Student: The target is a bacterial HTH cro/C1-type domain-containing protein, possibly just one domain of it, and the binder is a nanobody.

Target sequence: MHLKKIIQLVKDRRESLQVTQEALAELSGVGLRTLKQFESGKGNPTLSTVQHIADALGMEVTLTIKDLRTDQ

Starting nanobody: QVQLQESGGGLVMTGGSLRLSCAVSGRTFSNLAMAWFRQAPGKEREFVSGMIGSGPYGYSADSVKDRFTISRDKTKNTVYLQMNSLKPEDTAVYYCAAVDLRTGRGPFSASGMDYWGQGTQVTVSS

Predicted complex (target, then binder):
């Protein structure tokens, strides 16, 4: 999965909850500059950074085992 | 269902501090966003501070930023509002409120909240 899909899911959730980037930075403990770079696609976020952002939005980062039909 | 009970309000001098508590019963925090709102006489309820999801940090309105901090203790199912450097303008009834995050609503407007406490009066004298 491309990082771009993860970014879009996070951005969509943030906007749905009507959370500004400034508020999300405070809620997650991630610096505002780091968050802006993440949402613009220019960052190279660590998994920890993504997890902190997800936690602040009521989201969960998980891994699943692929099934036989998911290659599409 | 969720029930919310505030405590810790009272009379305090300008420059003083108070810590409000909100006991949460009925559910665990895991799917709730929690917020504090306040209402001064003749005004609408306004957002003060909130927490979303399972993260350890909160967000506070600009008018109280750096003075008020929301926190929670998951072991006690309790949300707190630490209020420092209190001013007469902070005088209001303070409400604890919650919303289920699965609804897609956030904790930043009173109309979006599903559950409310009864309120606790905070009065800041000069």
């Amino acid at each position: 999965m491309h990082l771009k899909k993860i970014i879009q899911l996070v951005k969509d959730r943030r906007e749905s909850l009507q959370v500004t980037q400034e508020a999300l930075a405070e809620l997650s403990g991630v610096g505002l500059r780091t968050l802006k770079q993440f949402e613009s696609g220019k960052g190279n976020p660590t998994l920890s950074t993504v997890q902190h952002i997800a936690d602040a939005l009521g989201m969960e980062v998980t891994l699943t085992i692929k099934d036989l039909r998911t290659d599409q | 269902q969720v029930q919310l009970q505030e405590s810790g309000g009272g009379l305090v001098m300008t420059g003083g501090s108070l810590r409000l508590s909100c006991a949460v019963s009925g559910r665990t925090f895991s799917n709730l966003a929690m917020a504090w709102f306040r209402q001064a006489p003749g005004k609408e309820r306004e957002f003060v501070s909130g927490m979303i999801g399972s993260g350890p940090y909160g967000y506070s309105a600009d008018s109280v930023k750096d003075r008020f901090t929301i926190s929670r203790d998951k072991t006690k199912n309790t949300v707190y509002l630490q209020m420092n450097s209190l001013k007469p303008e902070d005088t209001a009834v303070y409400y604890c409120a919650a919303v289920d995050l699965r609804t897609g609503r956030g904790p930043f407007s009173a109309s979006g909240m599903d559950y409310w406490g009864q309120g606790t009066q905070v009065t800041v004298s000069s």

What is the site like?

Tutor: It spans helices and adjoining loops, with nonpolar target residues such as V19, L27, A56 and L57 alongside charged R13, E26 and D55. The nanobody meets it mainly through its CDR2 and CDR3 loops. All structures and binding outcomes here are computed predictions, not measurements. Numbering is sequential along each chain rather than following an antibody scheme, and mutations are always in the binder.

Student: Is binding enhanced by G104N?

Tutor: Yes, predicted binding is enhanced. In CDR3, G104 hydrogen-bonds through its backbone to target S16, whereas asparagine bonds to both target R13 and S16. Its amide plausibly suits this polar edge of the site. The variant becomes the running best, on which the next step builds.

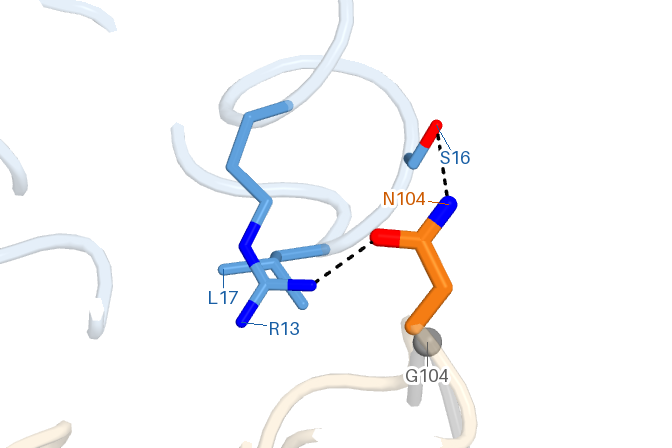
G104N beside target R13, S16 and L17, with the old side chain gray, the new one orange and target residues blue. Throughout, dashed lines are the polar contacts of just the one model drawn; the text goes by what most predictions agree on, which may be fewer bonds.

Student: What's the binding verdict on G58P?

Tutor: Unfavorable: much weaker predicted binding. Binder G58 only grazes target E26 and L27, yet with proline the nanobody has no reliable placement. CDR2 may need a backbone shape that glycine allows and proline's ring forbids.

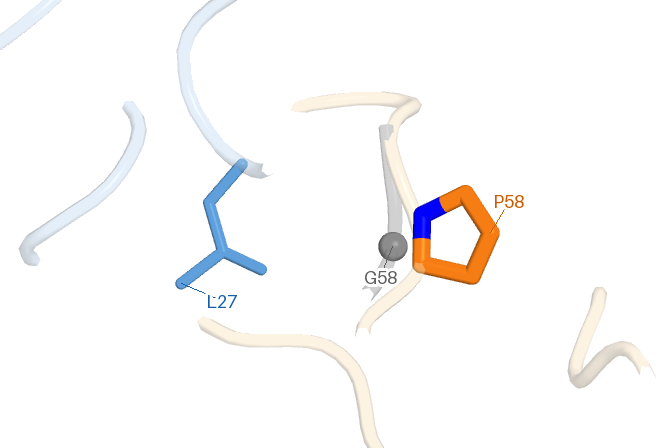
G58P beside target L27.

Student: So if I introduce R105F, does binding go down?

Tutor: Yes, it is predicted to drop. Arginine brushes target L17, and phenylalanine merely brushes target S16 and L17, so the ring finds little to bury against. Binder N104 also loses its hydrogen bond to target R13, which may explain the cost.

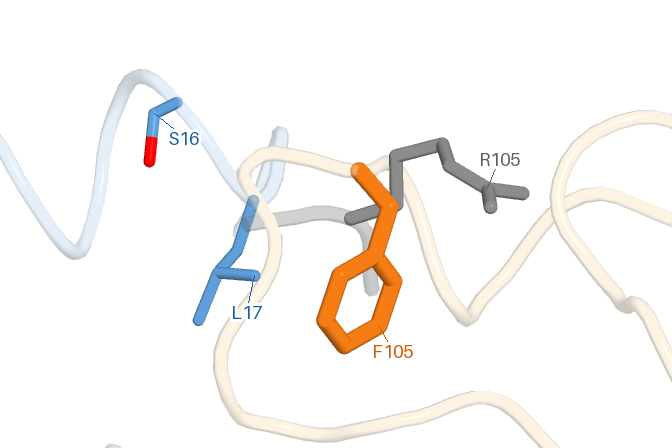
R105F near target S16 and L17.

Student: Does I52Y enhance binding?

Tutor: No, predicted binding is greatly diminished. I52 in CDR2 nestles against target L17, A56 and L57, while the tyrosine variant yields no trustworthy complex. A larger ring with a polar hydroxyl probably fits this hydrophobic patch poorly.

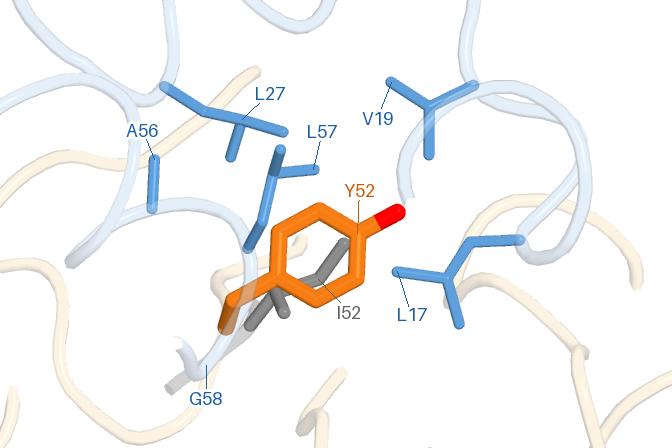
I52Y among target L17, V19, L27, A56 and L57.

Student: What's the verdict on L101I?

Tutor: Favorable: stronger predicted binding. Both residues hydrogen-bond through the backbone to target R13, and binder I52 loses its packing against target A56, so the contacts don't explain the gain. Isoleucine branches closer to the backbone and might steady CDR3. The running best is now L101I/G104N.

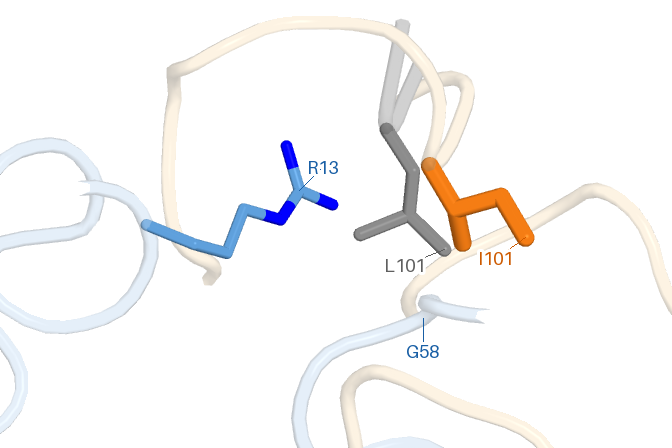
L101I near target R13 and G58.

Student: If I introduce Y57P, does binding go down?

Tutor: Yes, it drops sharply in the prediction. Y57 in CDR2 lies across target L27, S28 and G29, and with proline no dependable binding arrangement emerges. Losing the broad ring, restricting the backbone and removing its NH could all contribute.

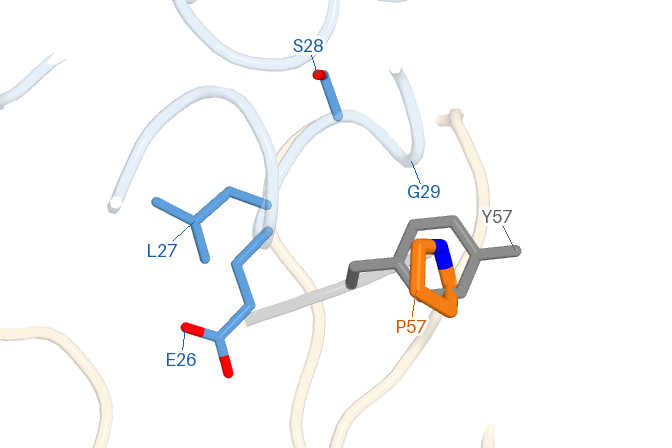
Y57P beside target E26, L27, S28 and G29.

Student: Is binding enhanced by M51V/S54F/Y59A?

Tutor: No, modelled binding is diminished. Position 51 skims target L27 either way. S54F loses a backbone-to-backbone hydrogen bond with target D55, and Y59A keeps contact with target E26 and L27 but no longer reaches A23. Either loss could matter, but this step cannot separate the mutations.

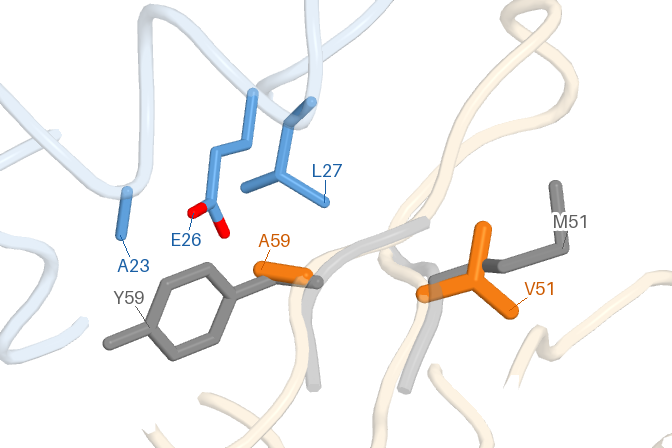
Y59A and M51V with target A23, E26 and L27.

Student: What's the binding verdict on I101D?

Tutor: Unfavorable: far weaker predicted binding, with no convincing placement. Aspartate might seem a natural partner for target R13, but the existing hydrogen bond uses the binder's backbone. A nearby arginine does not guarantee a salt bridge, and a carboxylate is costly to strip of water.

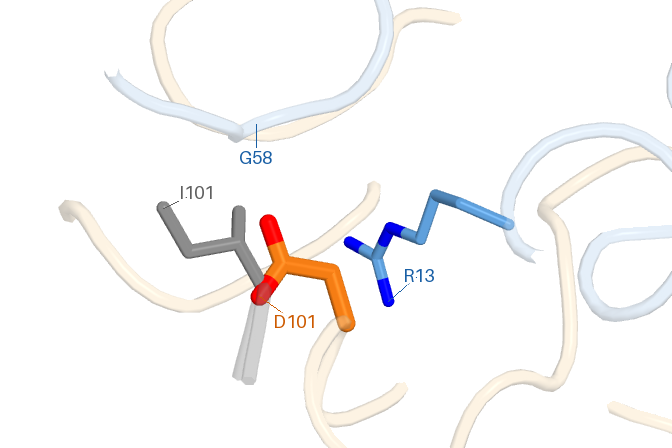
I101D near target R13 and G58.

Student: So with T103S, does binding go down?

Tutor: No, it is predicted to hold steady. Neither residue keeps a consistent target contact at this CDR3 position, so threonine's extra methyl seems to matter little here. The running best keeps T103.

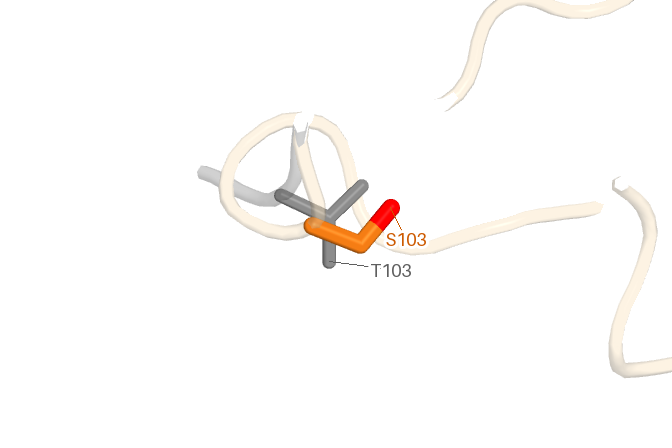
T103S, with no target residue close enough to be drawn.

Student: Does Y57K enhance binding?

Tutor: No, predicted binding is diminished. Lysine still rests against target L27 but gives up tyrosine's contacts with target S28 and G29. A slender, flexible chain apparently covers less of this surface and adds nothing to compensate.

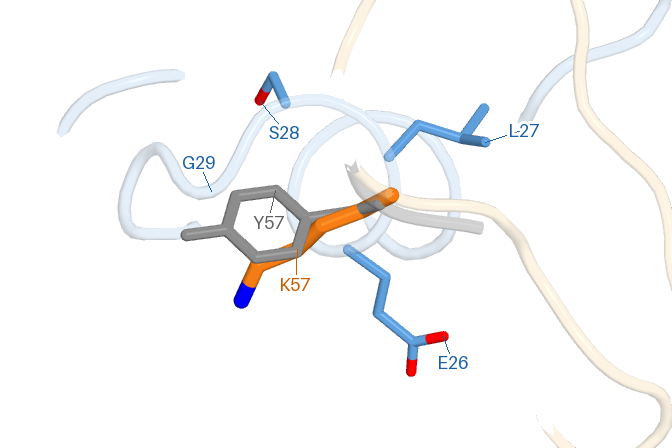
Y57K beside target E26, L27, S28 and G29.

Student: What's the verdict on Y57R/G58T/I101F?

Tutor: Unfavorable: much weaker computed binding. The mutations replace the ring lying on target L27, S28 and G29, restrict the neighboring glycine position, and enlarge the residue bonded to target R13. The resulting complex is too uncertain for reading new contacts or assigning blame.

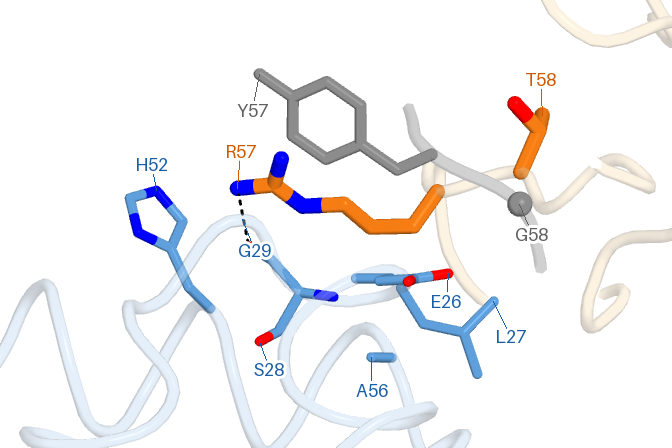
Y57R and G58T with target E26, L27, S28, G29, H52 and A56.

Student: If I introduce N31T/Y57N/P107I, does binding go down?

Tutor: No, predicted binding goes up greatly. N57 trades tyrosine's broad coverage for a focused hold on target L27: packing, a backbone-to-backbone hydrogen bond, and further hydrogen bonding to that residue's backbone. In CDR3, P107 has no lasting contact, but I107 sits against target L17 and V19 and pairs its backbone with that of L17. Unlike proline, isoleucine has a backbone NH to donate, which may permit that pairing. Position 31 in CDR1 makes no steady contact either way.

Elsewhere, binder I52 regains target A56 but leaves L17, and binder P56 settles against target D55 and A56. Hydrogen bonds from binder S54 to target D55 and binder N104 to target R13 disappear. N57 and I107 are plausible contributors, though neither is isolated. All three mutations join the running best.

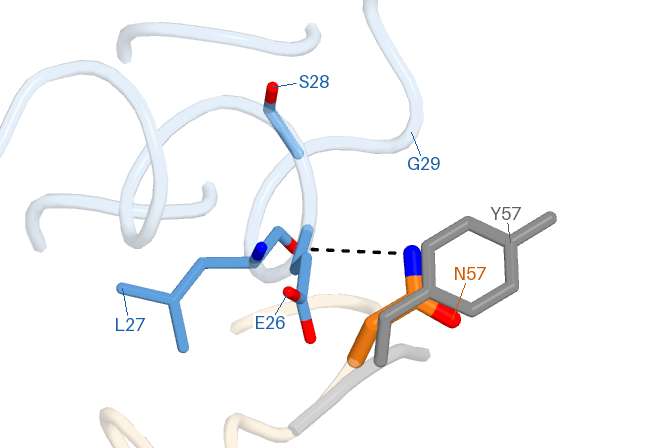
Y57N beside target E26, L27, S28 and G29.

Student: Is binding enhanced by G58D/Y59S/F108M?

Tutor: No, it is greatly diminished in the prediction, and the nanobody has no clear position. Y59 covers target A23, E26 and L27, while F108 covers target V19 and L27. Removing both rings probably strips away useful packing, and aspartate near target E26 could add repulsion.

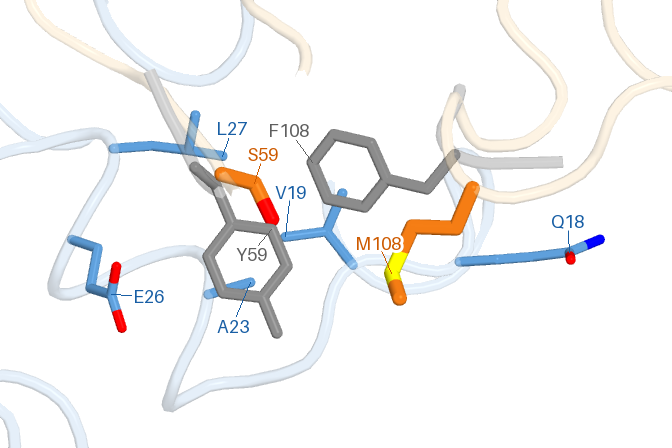
Y59S and F108M laid onto the earlier design's pose, near target V19, A23, E26 and L27.

Student: What's the binding verdict on I52L/N104S/G106T?

Tutor: Unfavorable: far weaker predicted binding. L52 retains target A56 but loses L57. Position 104 shifts from grazing target S16 to grazing R13 and L17. T106 gains packing against target Q18, as does binder I101 against target L17. However, binder P56 leaves target D55 and A56, and N57 loses its backbone pairing with target L27. The new CDR3 contacts seem unable to offset a loosened CDR2.

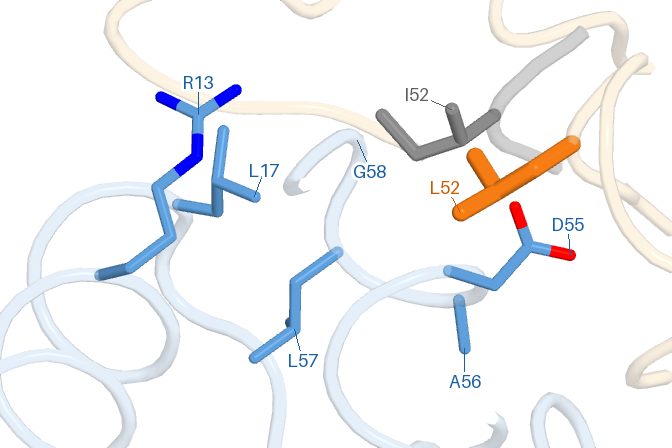
I52L among target R13, L17, D55, A56 and L57.

Student: So if I introduce I52R/G53P/P56R, does binding go down?

Tutor: Yes, predicted binding falls steeply, with no credible docked arrangement. I52 normally meets target A56 and L57, P56 meets target D55 and A56, and G53 has no stable contact. Long, charged arginines probably suit this largely nonpolar patch badly despite target D55, and the new proline may distort CDR2.

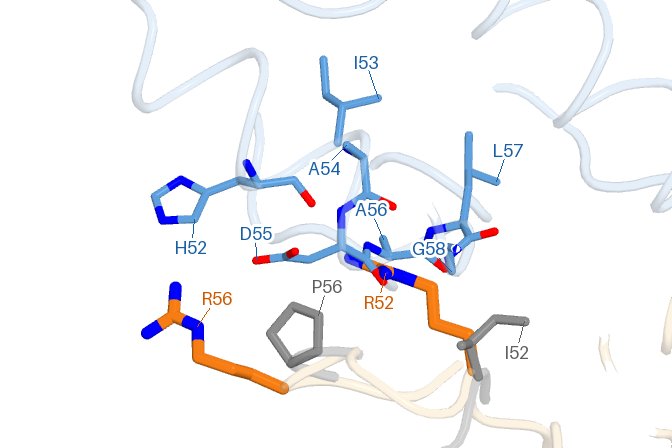
I52R and P56R laid onto the earlier design's pose, near target D55, A56 and L57.

Student: Does I101L/R102S/N104G enhance binding?

Tutor: No, modelled binding is greatly diminished. L101 keeps the backbone bond to target R13, S102 loses arginine's faint contact with that residue, and G104 only skims target S16 and L17. Binder I52 and P56 both lose packing against target A56, and P56 also leaves target D55, suggesting that CDR3 influences how CDR2 sits. This step reverses two earlier gains, but R102S may share the blame.

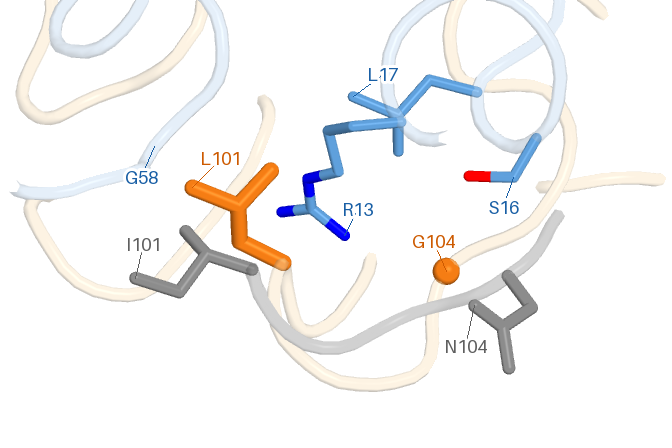
I101L and N104G with target R13, S16, L17 and G58.

Student: What's the verdict on G106I?

Tutor: Unfavorable: much weaker predicted binding. Glycine lightly touches target S16, L17 and Q18, whereas isoleucine presses against Q18. Meanwhile binder F108 loses target V19, and binder P56 exchanges target D55 for S28. Added bulk, or lost flexibility, may shift the loops off more useful contacts.

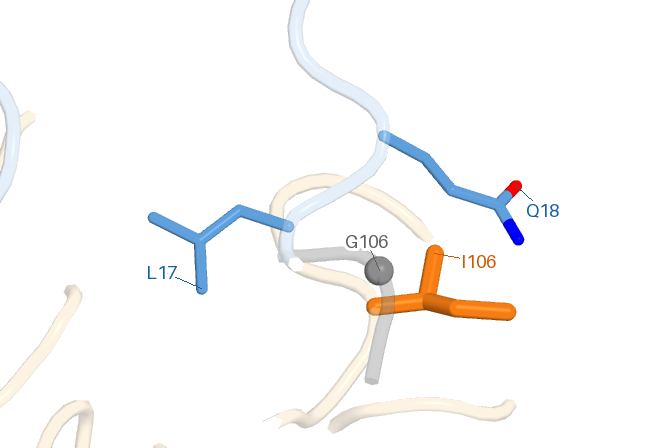
G106I beside target L17 and Q18.

Student: If I introduce F108Y, does binding go down?

Tutor: Yes, a large drop is predicted. Phenylalanine lies against target V19 and L27; tyrosine keeps V19 but meets A23 instead of L27, and binder I52 loses target A56. The added hydroxyl may be hard to accommodate among these nonpolar side chains, displacing the ring.

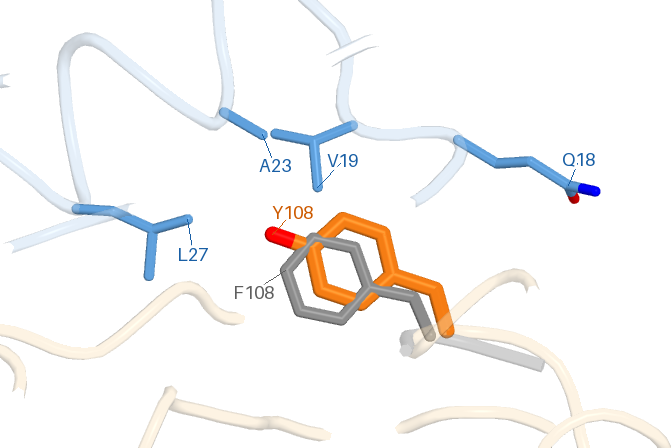
F108Y with target Q18, V19, A23 and L27.

Student: Which design is best overall?

Tutor: The one carrying N31T/Y57N/L101I/G104N/P107I. It is predicted to bind far better than the start, with a confidently modelled interface.

Its sequence: QVQLQESGGGLVMTGGSLRLSCAVSGRTFSTLAMAWFRQAPGKEREFVSGMIGSGPNGYSADSVKDRFTISRDKTKNTVYLQMNSLKPEDTAVYYCAAVDIRTNRGIFSASGMDYWGQGTQVTVSS

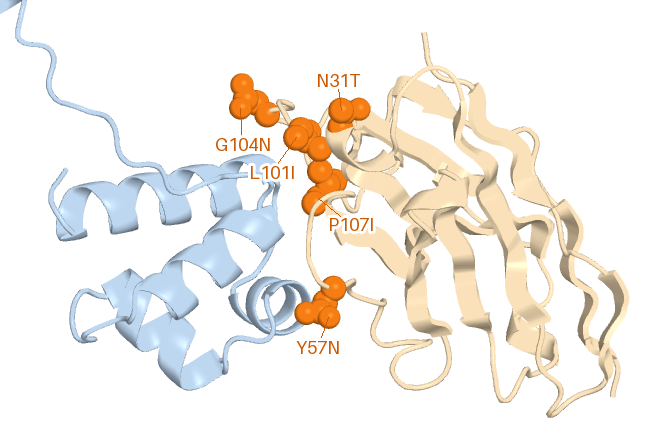
The whole final complex, with the target pale blue, the binder pale orange and side chains that differ from the start as orange spheres.

Student: What does this target want from a binder?

Tutor: The predictions favor closely fitted nonpolar side chains combined with backbone hydrogen bonds. In CDR2, that means I52 against target A56 and L57, compact P56 against target D55 and A56, and a small amide, N57, bonding to the backbone of target L27. In CDR3, aliphatic I107 engages target L17 and V19, and the plain aromatic ring of F108 covers target V19 and L27. The support for N57 and I107 comes only from their joint introduction with T31.

Around that core, binder Y59 lies over target A23, E26 and L27, framework K65 forms a salt bridge with target E26, and the backbones of binder I101 and T103 bond to target R13. Isoleucine is favored at binder position 101 and asparagine at 104, although N104 ends up with only a light contact.

On the binder, the predictions argue against a bulky ring at 52, proline or lysine at 57, aspartate at 101, phenylalanine at 105 and a hydroxyl at 108. They also favor keeping glycine at 58 and 106, where a residue that hardly touches the target may still let its neighbors fit.